The target is a plasmid stabilization system protein of the RelE/ParE family, from Enterocloster asparagiformis.

Target sequence: MFKLDYAPRAMDDLARMKDFITSRHGADVAQKSLRRITTSARRLERFPEEGPSLAGLINISTDYRYLYVRPNYLFYRIEGNCVKIVRVLNEKQDIYNILFGLSTVTDEDPI

Starting minibinder: MPTKKEKEENKKKLKIAAEIFKEIVEDEKDRDELLNLFKKYLEMKGENDQLVSKYTHQMVQLVARVAEDFNWSEKETDKLFDKIAEVAK

Predicted complex (target, then binder):
């Protein structure tokens, strides 16, 4: 079974998502949305290959994989026996620039 | 292309999986569908990463639906996932 690890930026992504959903739809909806993401992520401990390679989708050499948990994308890498959740981004965000361009949160993004 | 040895190993894995699914998954149609997806996963393992991801995701979705339909605990659901992952090794 793979070890699941959330990068600091992914934790920040989840916190911002929780705050946004709470302000618009309340805490119960926010908790449900977070649980859907964390439940999907936990399944990667057993099935790290569940998410397709991002390289096939965007024609860029990358070791990222993704899962779509509507309306969000969960981006991760497989590092040895570890699944590292790198980002959790909404489908309407500028995902390409966030992952491969400019950092919008911190300079410590592993990309 | 799986070798003759890999095909024989996959047949053994499918037999073990069928017994696990019969024990844990109540509905026969769900068992048959899950076993068919596991067969496809085994056939594509090491051959086509995109299809491996597709069949893996479909298995995960099917188990999640079964767990909801039969009101499984998270622990019961994880137990089936653990067994599938172990057989697939």
């Amino acid at each position: 079974m793979f070890k699941l690890d959330y990068a600091p930026r992914a934790m920040d992504d989840l916190a911002r998502m929780k705050d946004f959903i709470t302000s618009r739809h309340g805490a119960d909806v926010a908790q449900k949305s977070l649980r859907r993401i964390t439940t999907s992520a936990r399944r990667l401990e057993r099935f790290p290959e569940e998410g397709p390679s991002l390289a096939g989708l965007i024609n860029i050499s990358t070791d990222y994989r993704y899962l779509y948990v509507r309306p969000n994308y969960l981006f991760y890498r497989i590092e040895g026996n570890c699944v590292k959740i790198v980002r959790v981004l909404n489908e309407k965000q500028d995902i390409y620039n966030i992952l491969f361009g400019l950092s919008t949160v911190t300079d410590e993004d592993p990309i | 292309m799986p070798t003759k040895k890999e095909k024989e190993e996959n047949k053994k894995k499918l037999k073990i999986a069928a017994e696990i699914f019969k024990e844990i998954v109540e509905d026969e149609k769900d068992r048959d569908e899950l076993l068919n997806l596991f067969k496809k996963y085994l056939e594509m393992k090491g051959e086509n990463d995109q299809l491996v991801s597709k069949y893996t995701h479909q298995m995960v979705q099917l188990v999640a639906r079964v767990a909801e339909d039969f009101n499984w605990s998270e622990k019961e659901t994880d137990k089936l996932f653990d067994k599938i992952a172990e057989v697939a090794k």

Every structure and binding outcome described here was computed, and none comes from an experiment.

The first step changed the binder's Tyr41 to His, Val60 to Glu and Asp78 to Ala. Tyr41, in helix 2, had hydrogen bonded to the target's Glu49. Val60, in helix 3, had rested against target residues Arg43, Phe47 and Glu50, while Asp78, in helix 4, had paired with Arg42 and leaned on Arg46. Relative to the starting design, the trio made a far poorer predicted binder. No reliable complex emerged. Burying a carboxylate beside the target's Glu50 and deleting a salt bridge could both have hurt, but their effects could not be separated.

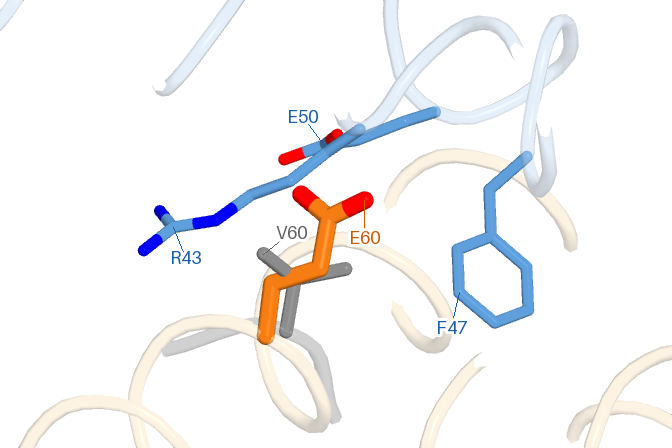
Val60 to Glu, overlaid on the earlier pose near target Arg43, Phe47 and Glu50, with the old side chain gray, the new one orange and target residues blue. These views use one predicted model apiece and draw its polar contacts as dashes; the text counts only contacts that most of the models share.

Next came His57 to Ile in binder helix 3, where the histidine had lain against the target's Glu50 and hydrogen bonded to it. This substitution was expected to make binding much weaker. The variant could not be placed with confidence. Isoleucine has no hydrogen bond to offer, so it probably left the glutamate without a polar partner.

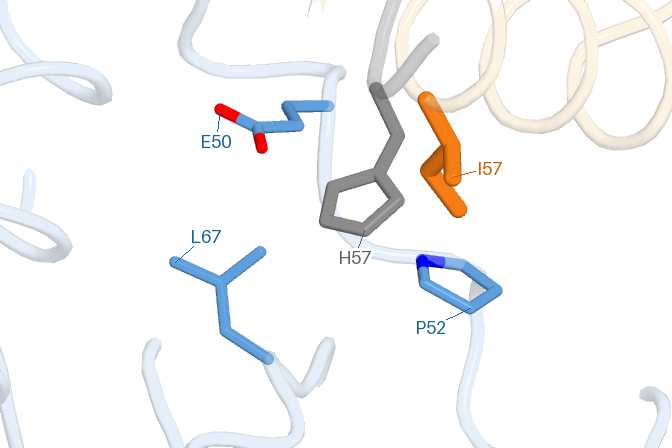
His57 to Ile, with target Glu50, Pro52 and Leu67.

Glu74 to Arg reversed a charge in binder helix 4, where the glutamate had packed against the target's Arg42 in a salt bridge. The predicted verdict was binding greatly weakened relative to the running best. The binder had no dependable position, presumably because an attractive pair had become two repelling arginines.

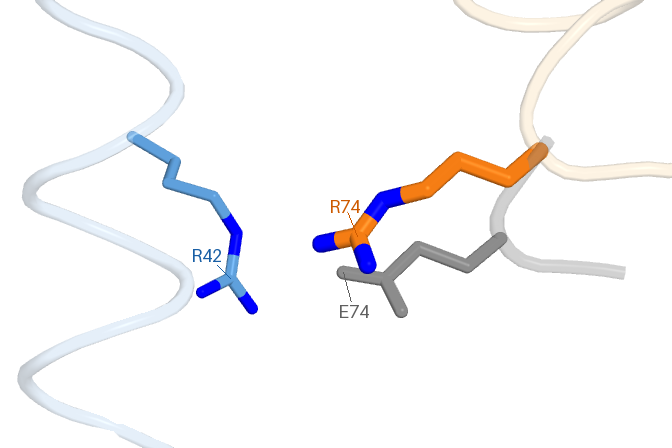
Glu74 to Arg, with target Arg42.

The following step combined Tyr41 to Arg, Thr56 to Lys and Val60 to Tyr. The binder's Tyr41 had bonded to the target's Glu49, Thr56 had sat against Phe47 and Glu50, and Val60 had touched those two and Arg43. Together, it seemed, they left predicted affinity far lower. The docking became uncertain. Two compact residues on helix 3 had become large ones, so crowding was plausible, though no single substitution could be blamed.

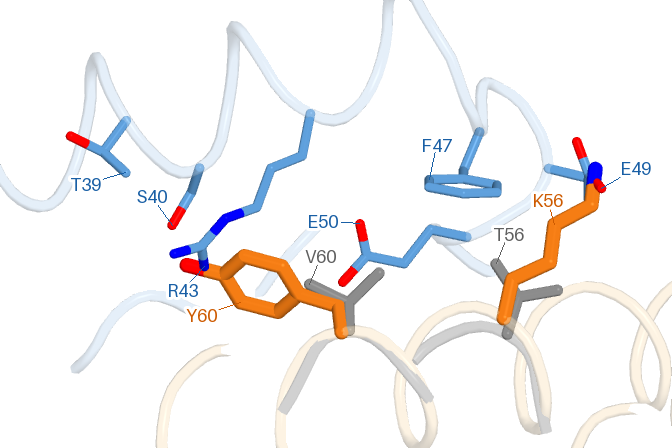
Val60 to Tyr and Thr56 to Lys, overlaid on the earlier pose near target residues including Arg43, Phe47, Glu49 and Glu50.

Ser53 to Leu altered a helix 3 residue of the binder that had hydrogen bonded to the backbone of the target's Glu49 and Gly51 and nestled against Pro52. The models called it a likely major setback, and gave no convincing complex. A serine hydroxyl can reach a loop's main chain at close range, whereas leucine probably lost those bonds and held the loop away.

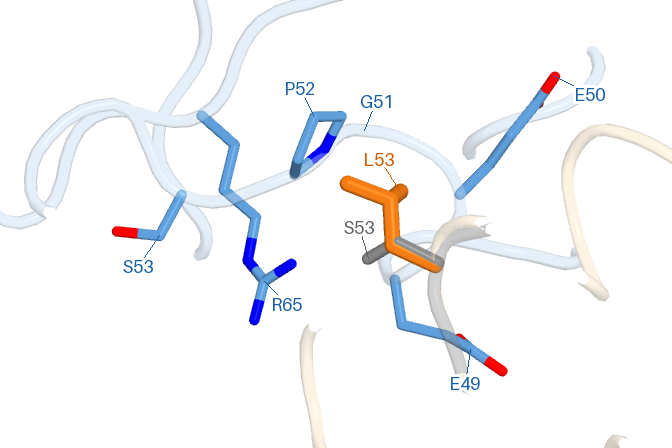
Binder Ser53 to Leu, overlaid on the earlier pose beside target Glu49, Glu50, Gly51, Pro52 and Arg65.

Lys29 to Glu lay in binder helix 2, at a position with no persistent target contact. Its predicted effect on binding was favorable, and it entered the running best. The glutamate made no lasting contact either, so the interface did not explain the gain. Extra negative charge may have suited the target's arginines from a distance.

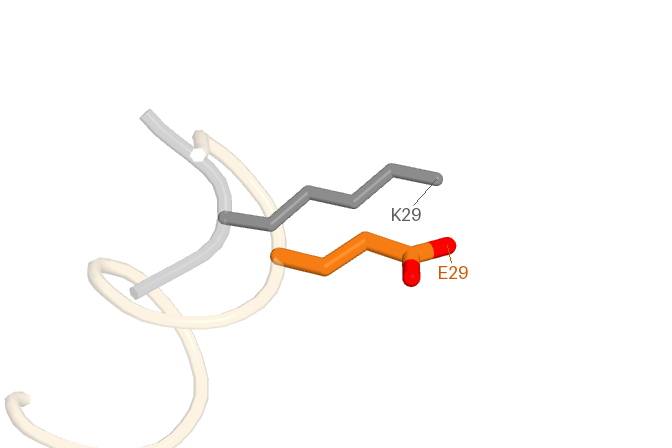
Lys29 to Glu, with no target residue near enough to draw.

Lys79 to Glu made the same exchange in binder helix 4, where the lysine also had no steady partner on the target. Relative to the running best, it gave a roughly equivalent predicted binder and was not kept. The new side chain stayed unengaged, and added negative charge was evidently no general recipe.

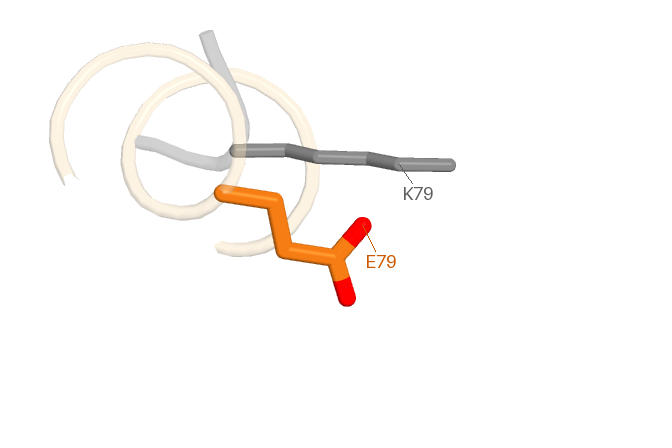
Lys79 to Glu, with no target residue close enough to show.

Asp78 to Glu lengthened the binder acid that had formed a salt bridge with the target's Arg42 and packed against Arg46. Adding it was expected to make binding weaker. The glutamate merely grazed Arg46, and the bridge was gone. Since the charge was unchanged, the extra methylene probably placed the carboxylate less well.

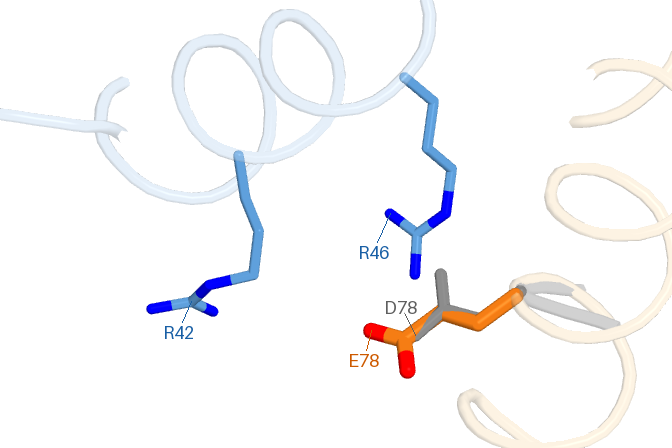
Asp78 to Glu, with target Arg42 and Arg46.

Three binder substitutions then came together: Lys40 to Arg in helix 2, Ala64 to Asp in helix 3 and Lys79 to Glu. Neither lysine had held a target contact, and Ala64 had only brushed the target's Arg43. The computed verdict was improved binding, and all three joined the running best. Asp64 formed a salt bridge with Arg43, while the other two remained out of contact. Elsewhere, the binder's Val52 lost its packing against the target's Glu49, and Glu74 lost a bridge to the target's Arg35. The new ion pair was the most appealing explanation, especially as Lys79 to Glu had done little alone, but Asp64 was never tested by itself.

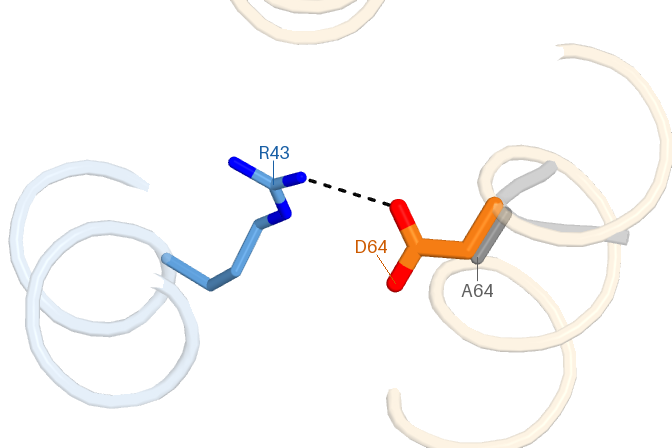
Ala64 to Asp, with target Arg43.

Ala17 to Met enlarged a residue in binder helix 1 that had no regular contact with the target. It appeared to leave predicted affinity higher, and was carried forward. Methionine did not engage the target either. It may have improved packing within the binder, but the contacts gave no reason.

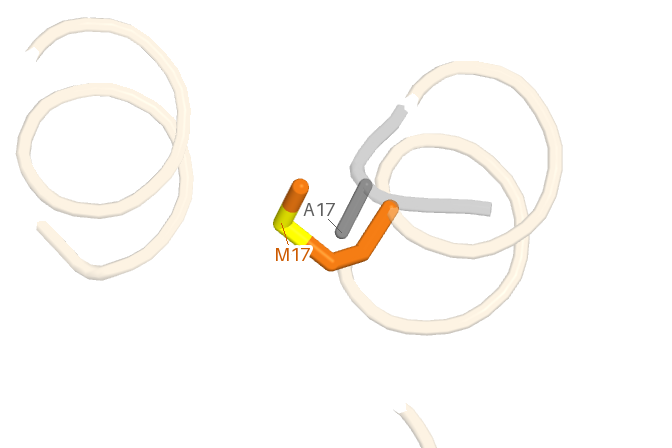
Ala17 to Met, with no target residue within drawing range.

Met44 to Gln put a polar side chain into binder helix 2, where the methionine had made no sustained target contact. By prediction it was likely a wash, and methionine stayed. Glutamine found no partner on the target, consistent with a position that contributed little directly.

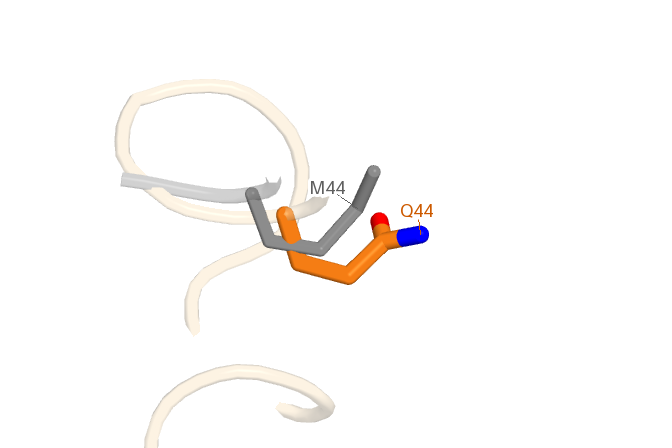
Met44 to Gln, with no target residue nearby to show.

Ser53 to His returned to the binder serine that bonded to the main chain of the target's Glu49 and Gly51 and touched Pro52. The predicted effect was strongly unfavorable. Histidine did lie against Glu50, Gly51 and Pro52, but the backbone hydrogen bonds had disappeared. Polarity alone was apparently insufficient without serine's small size and short reach.

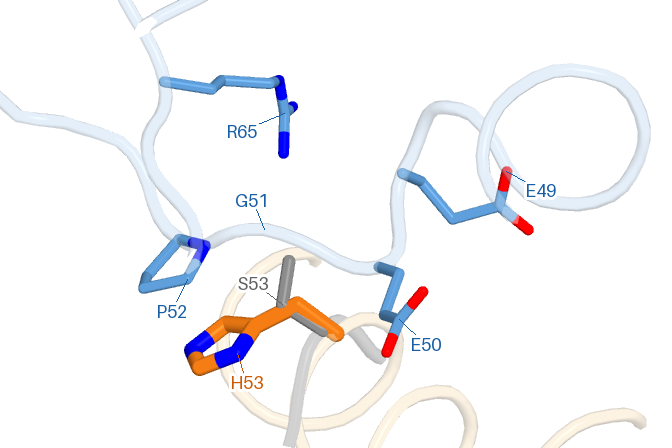
Ser53 to His, with target Glu49, Glu50, Gly51, Pro52 and Arg65.

Pro2 to Lys changed the loop at the binder's N terminus, where proline had no stable contact with the target. It produced a binder predicted to be about equivalent to the running best, and was left behind. The lysine was likewise unengaged, which probably explained the indifference.

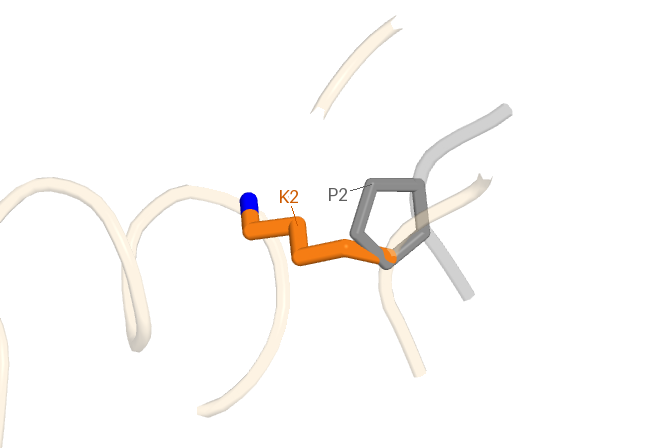
Pro2 to Lys, with no target residue close enough to draw.

Another step joined Asp49 to Gly, Val60 to Ala and Asp78 to Glu. The binder's Asp49, in helix 3, had paired with the target's Arg65, and Val60 had contacted Arg43, Phe47 and Glu50. Asp78 by now bridged both Arg42 and Arg43 while resting on Arg46. Adding these was expected to make binding far weaker. Gly49 lost hold of the target, Ala60 reached only Arg43, and Glu78 retained only the Arg42 bridge. The losses probably accumulated, though their shares were unknown.

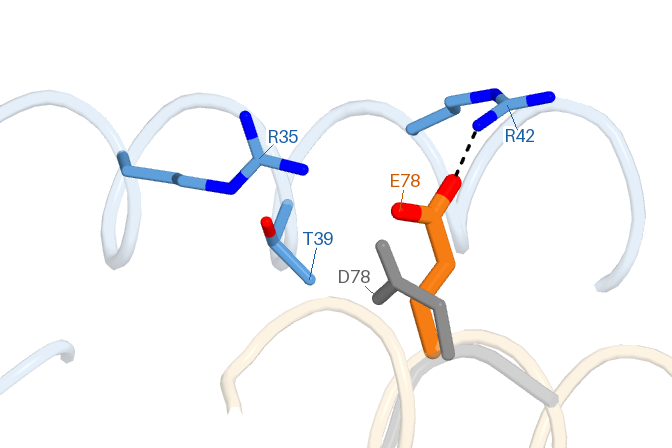
Asp78 to Glu, with the old binder overlaid on the new pose near target Arg35, Thr39 and Arg42.

Asp49 to Ser, Asp78 to Glu and Ile84 to Arg followed. The two binder aspartates had held the target's Arg65 and its Arg42, Arg43 and Arg46 cluster, respectively, and Ile84 in helix 4 had lain against the target's Phe47. The computed call was severely weakened binding, with no trustworthy arrangement of the pair. Removing one acid, lengthening another and putting a charge into a hydrophobic contact could each have contributed.

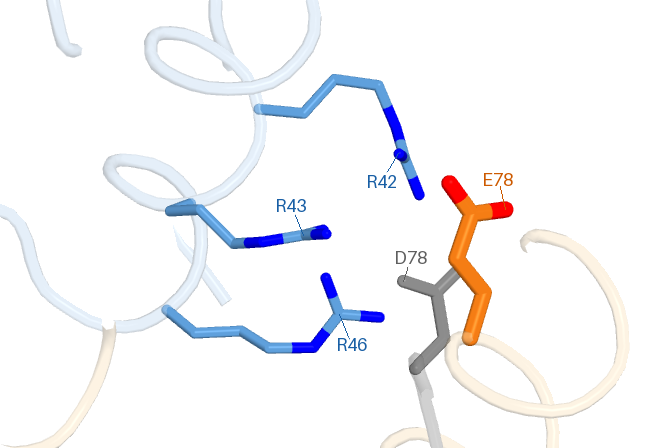
Asp78 to Glu, overlaid on the earlier pose near target Arg42, Arg43 and Arg46.

Ser53 to Tyr placed an aromatic ring where the binder's serine had bonded to the backbone of the target's Glu49 and Gly51, beside Pro52. It seemed to leave predicted affinity much lower. The complex was not modelled with confidence. Tyrosine has a hydroxyl, but likely carries it too far out, and like leucine and histidine it was probably too bulky here.

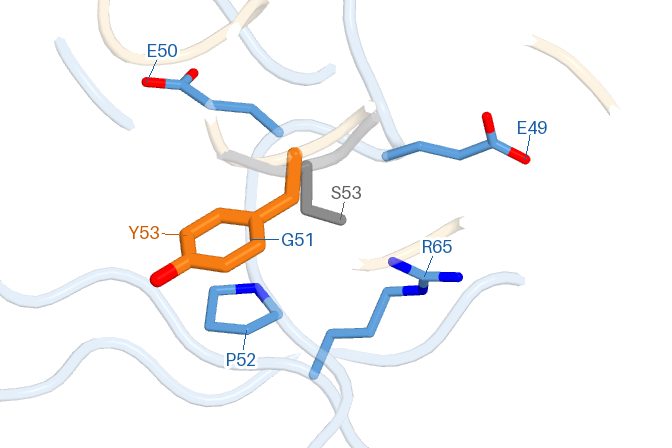
Ser53 to Tyr, with target Glu49, Glu50, Gly51, Pro52 and Arg65.

Asp78 to Tyr replaced the binder acid that had bridged the target's Arg42 and Arg43 and touched Arg46. The prediction marked it as a likely large setback. Tyrosine hydrogen bonded to Arg42 and Arg43 and packed against Arg42 and Arg46, yet these neutral contacts apparently could not replace salt bridges. Taken with the glutamate result, this suggested that both charge and length mattered.

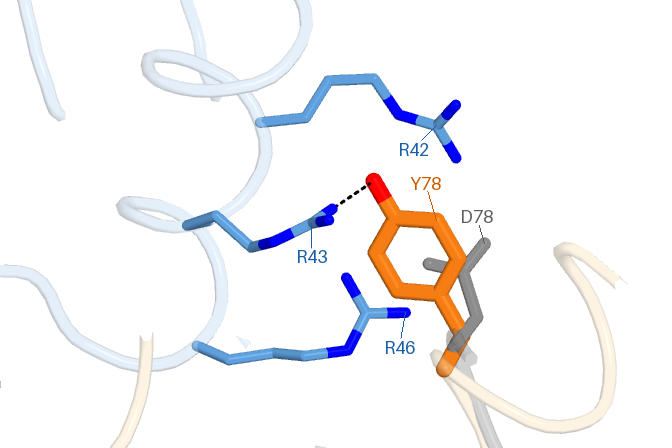
Asp78 to Tyr, with target Arg42, Arg43 and Arg46.

Val60 to Gln, Phe81 to Tyr and Asp82 to Asn were then combined in the binder. Val60 and Phe81 had both packed against the target's Arg43 and Phe47, with Val60 also touching Glu50, and Asp82 had paired with Arg46. Their joint predicted effect was highly unfavorable, and no credible pose remained. Polar groups in a hydrophobic patch and a neutralized salt bridge were both plausible causes, neither of them isolated.

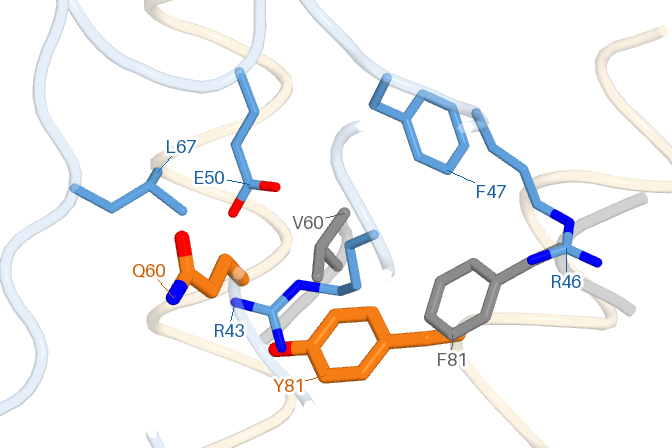
Val60 to Gln and Phe81 to Tyr, with target Arg43, Arg46, Phe47, Glu50 and Leu67.

The best design overall carried Ala17 to Met, Lys29 to Glu, Lys40 to Arg, Ala64 to Asp and Lys79 to Glu. It was predicted to bind far better than the starting design, with a confidently modelled interface.

Final sequence: MPTKKEKEENKKKLKIMAEIFKEIVEDEEDRDELLNLFKRYLEMKGENDQLVSKYTHQMVQLVDRVAEDFNWSEKETDELFDKIAEVAK

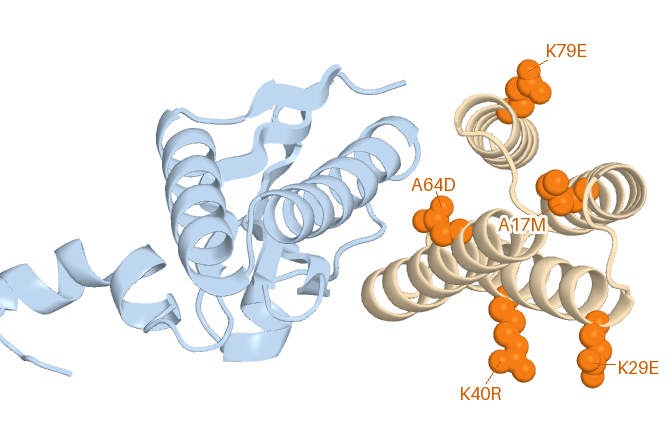
The final complex, with the target pale blue, the binder pale orange and side chains that differ from the start as orange spheres.

The predictions favored a binder whose helices 3 and 4 met the target's arginines with acids: Asp49 for Arg65, Asp64 for Arg43, Glu74 for Arg42, Asp82 for Arg46, and specifically the short Asp78 for Arg42 and Arg43. Around the target's Phe47 they favored the binder's compact Thr56 and Val60 with hydrophobic Phe81, Ile84 and Ala85, although those tested were only changed in combination. The target loop from Glu49 to Pro52 was best served by the binder's small Ser53 bonding to its backbone and His57 bonding to Glu50. They argued against bulk at binder position 53, a nonpolar residue at 57, positive charge at 74, and a longer or neutral side chain at 78. Away from the interface they also favored the binder's Met17 and Glu29, for reasons the contacts did not reveal.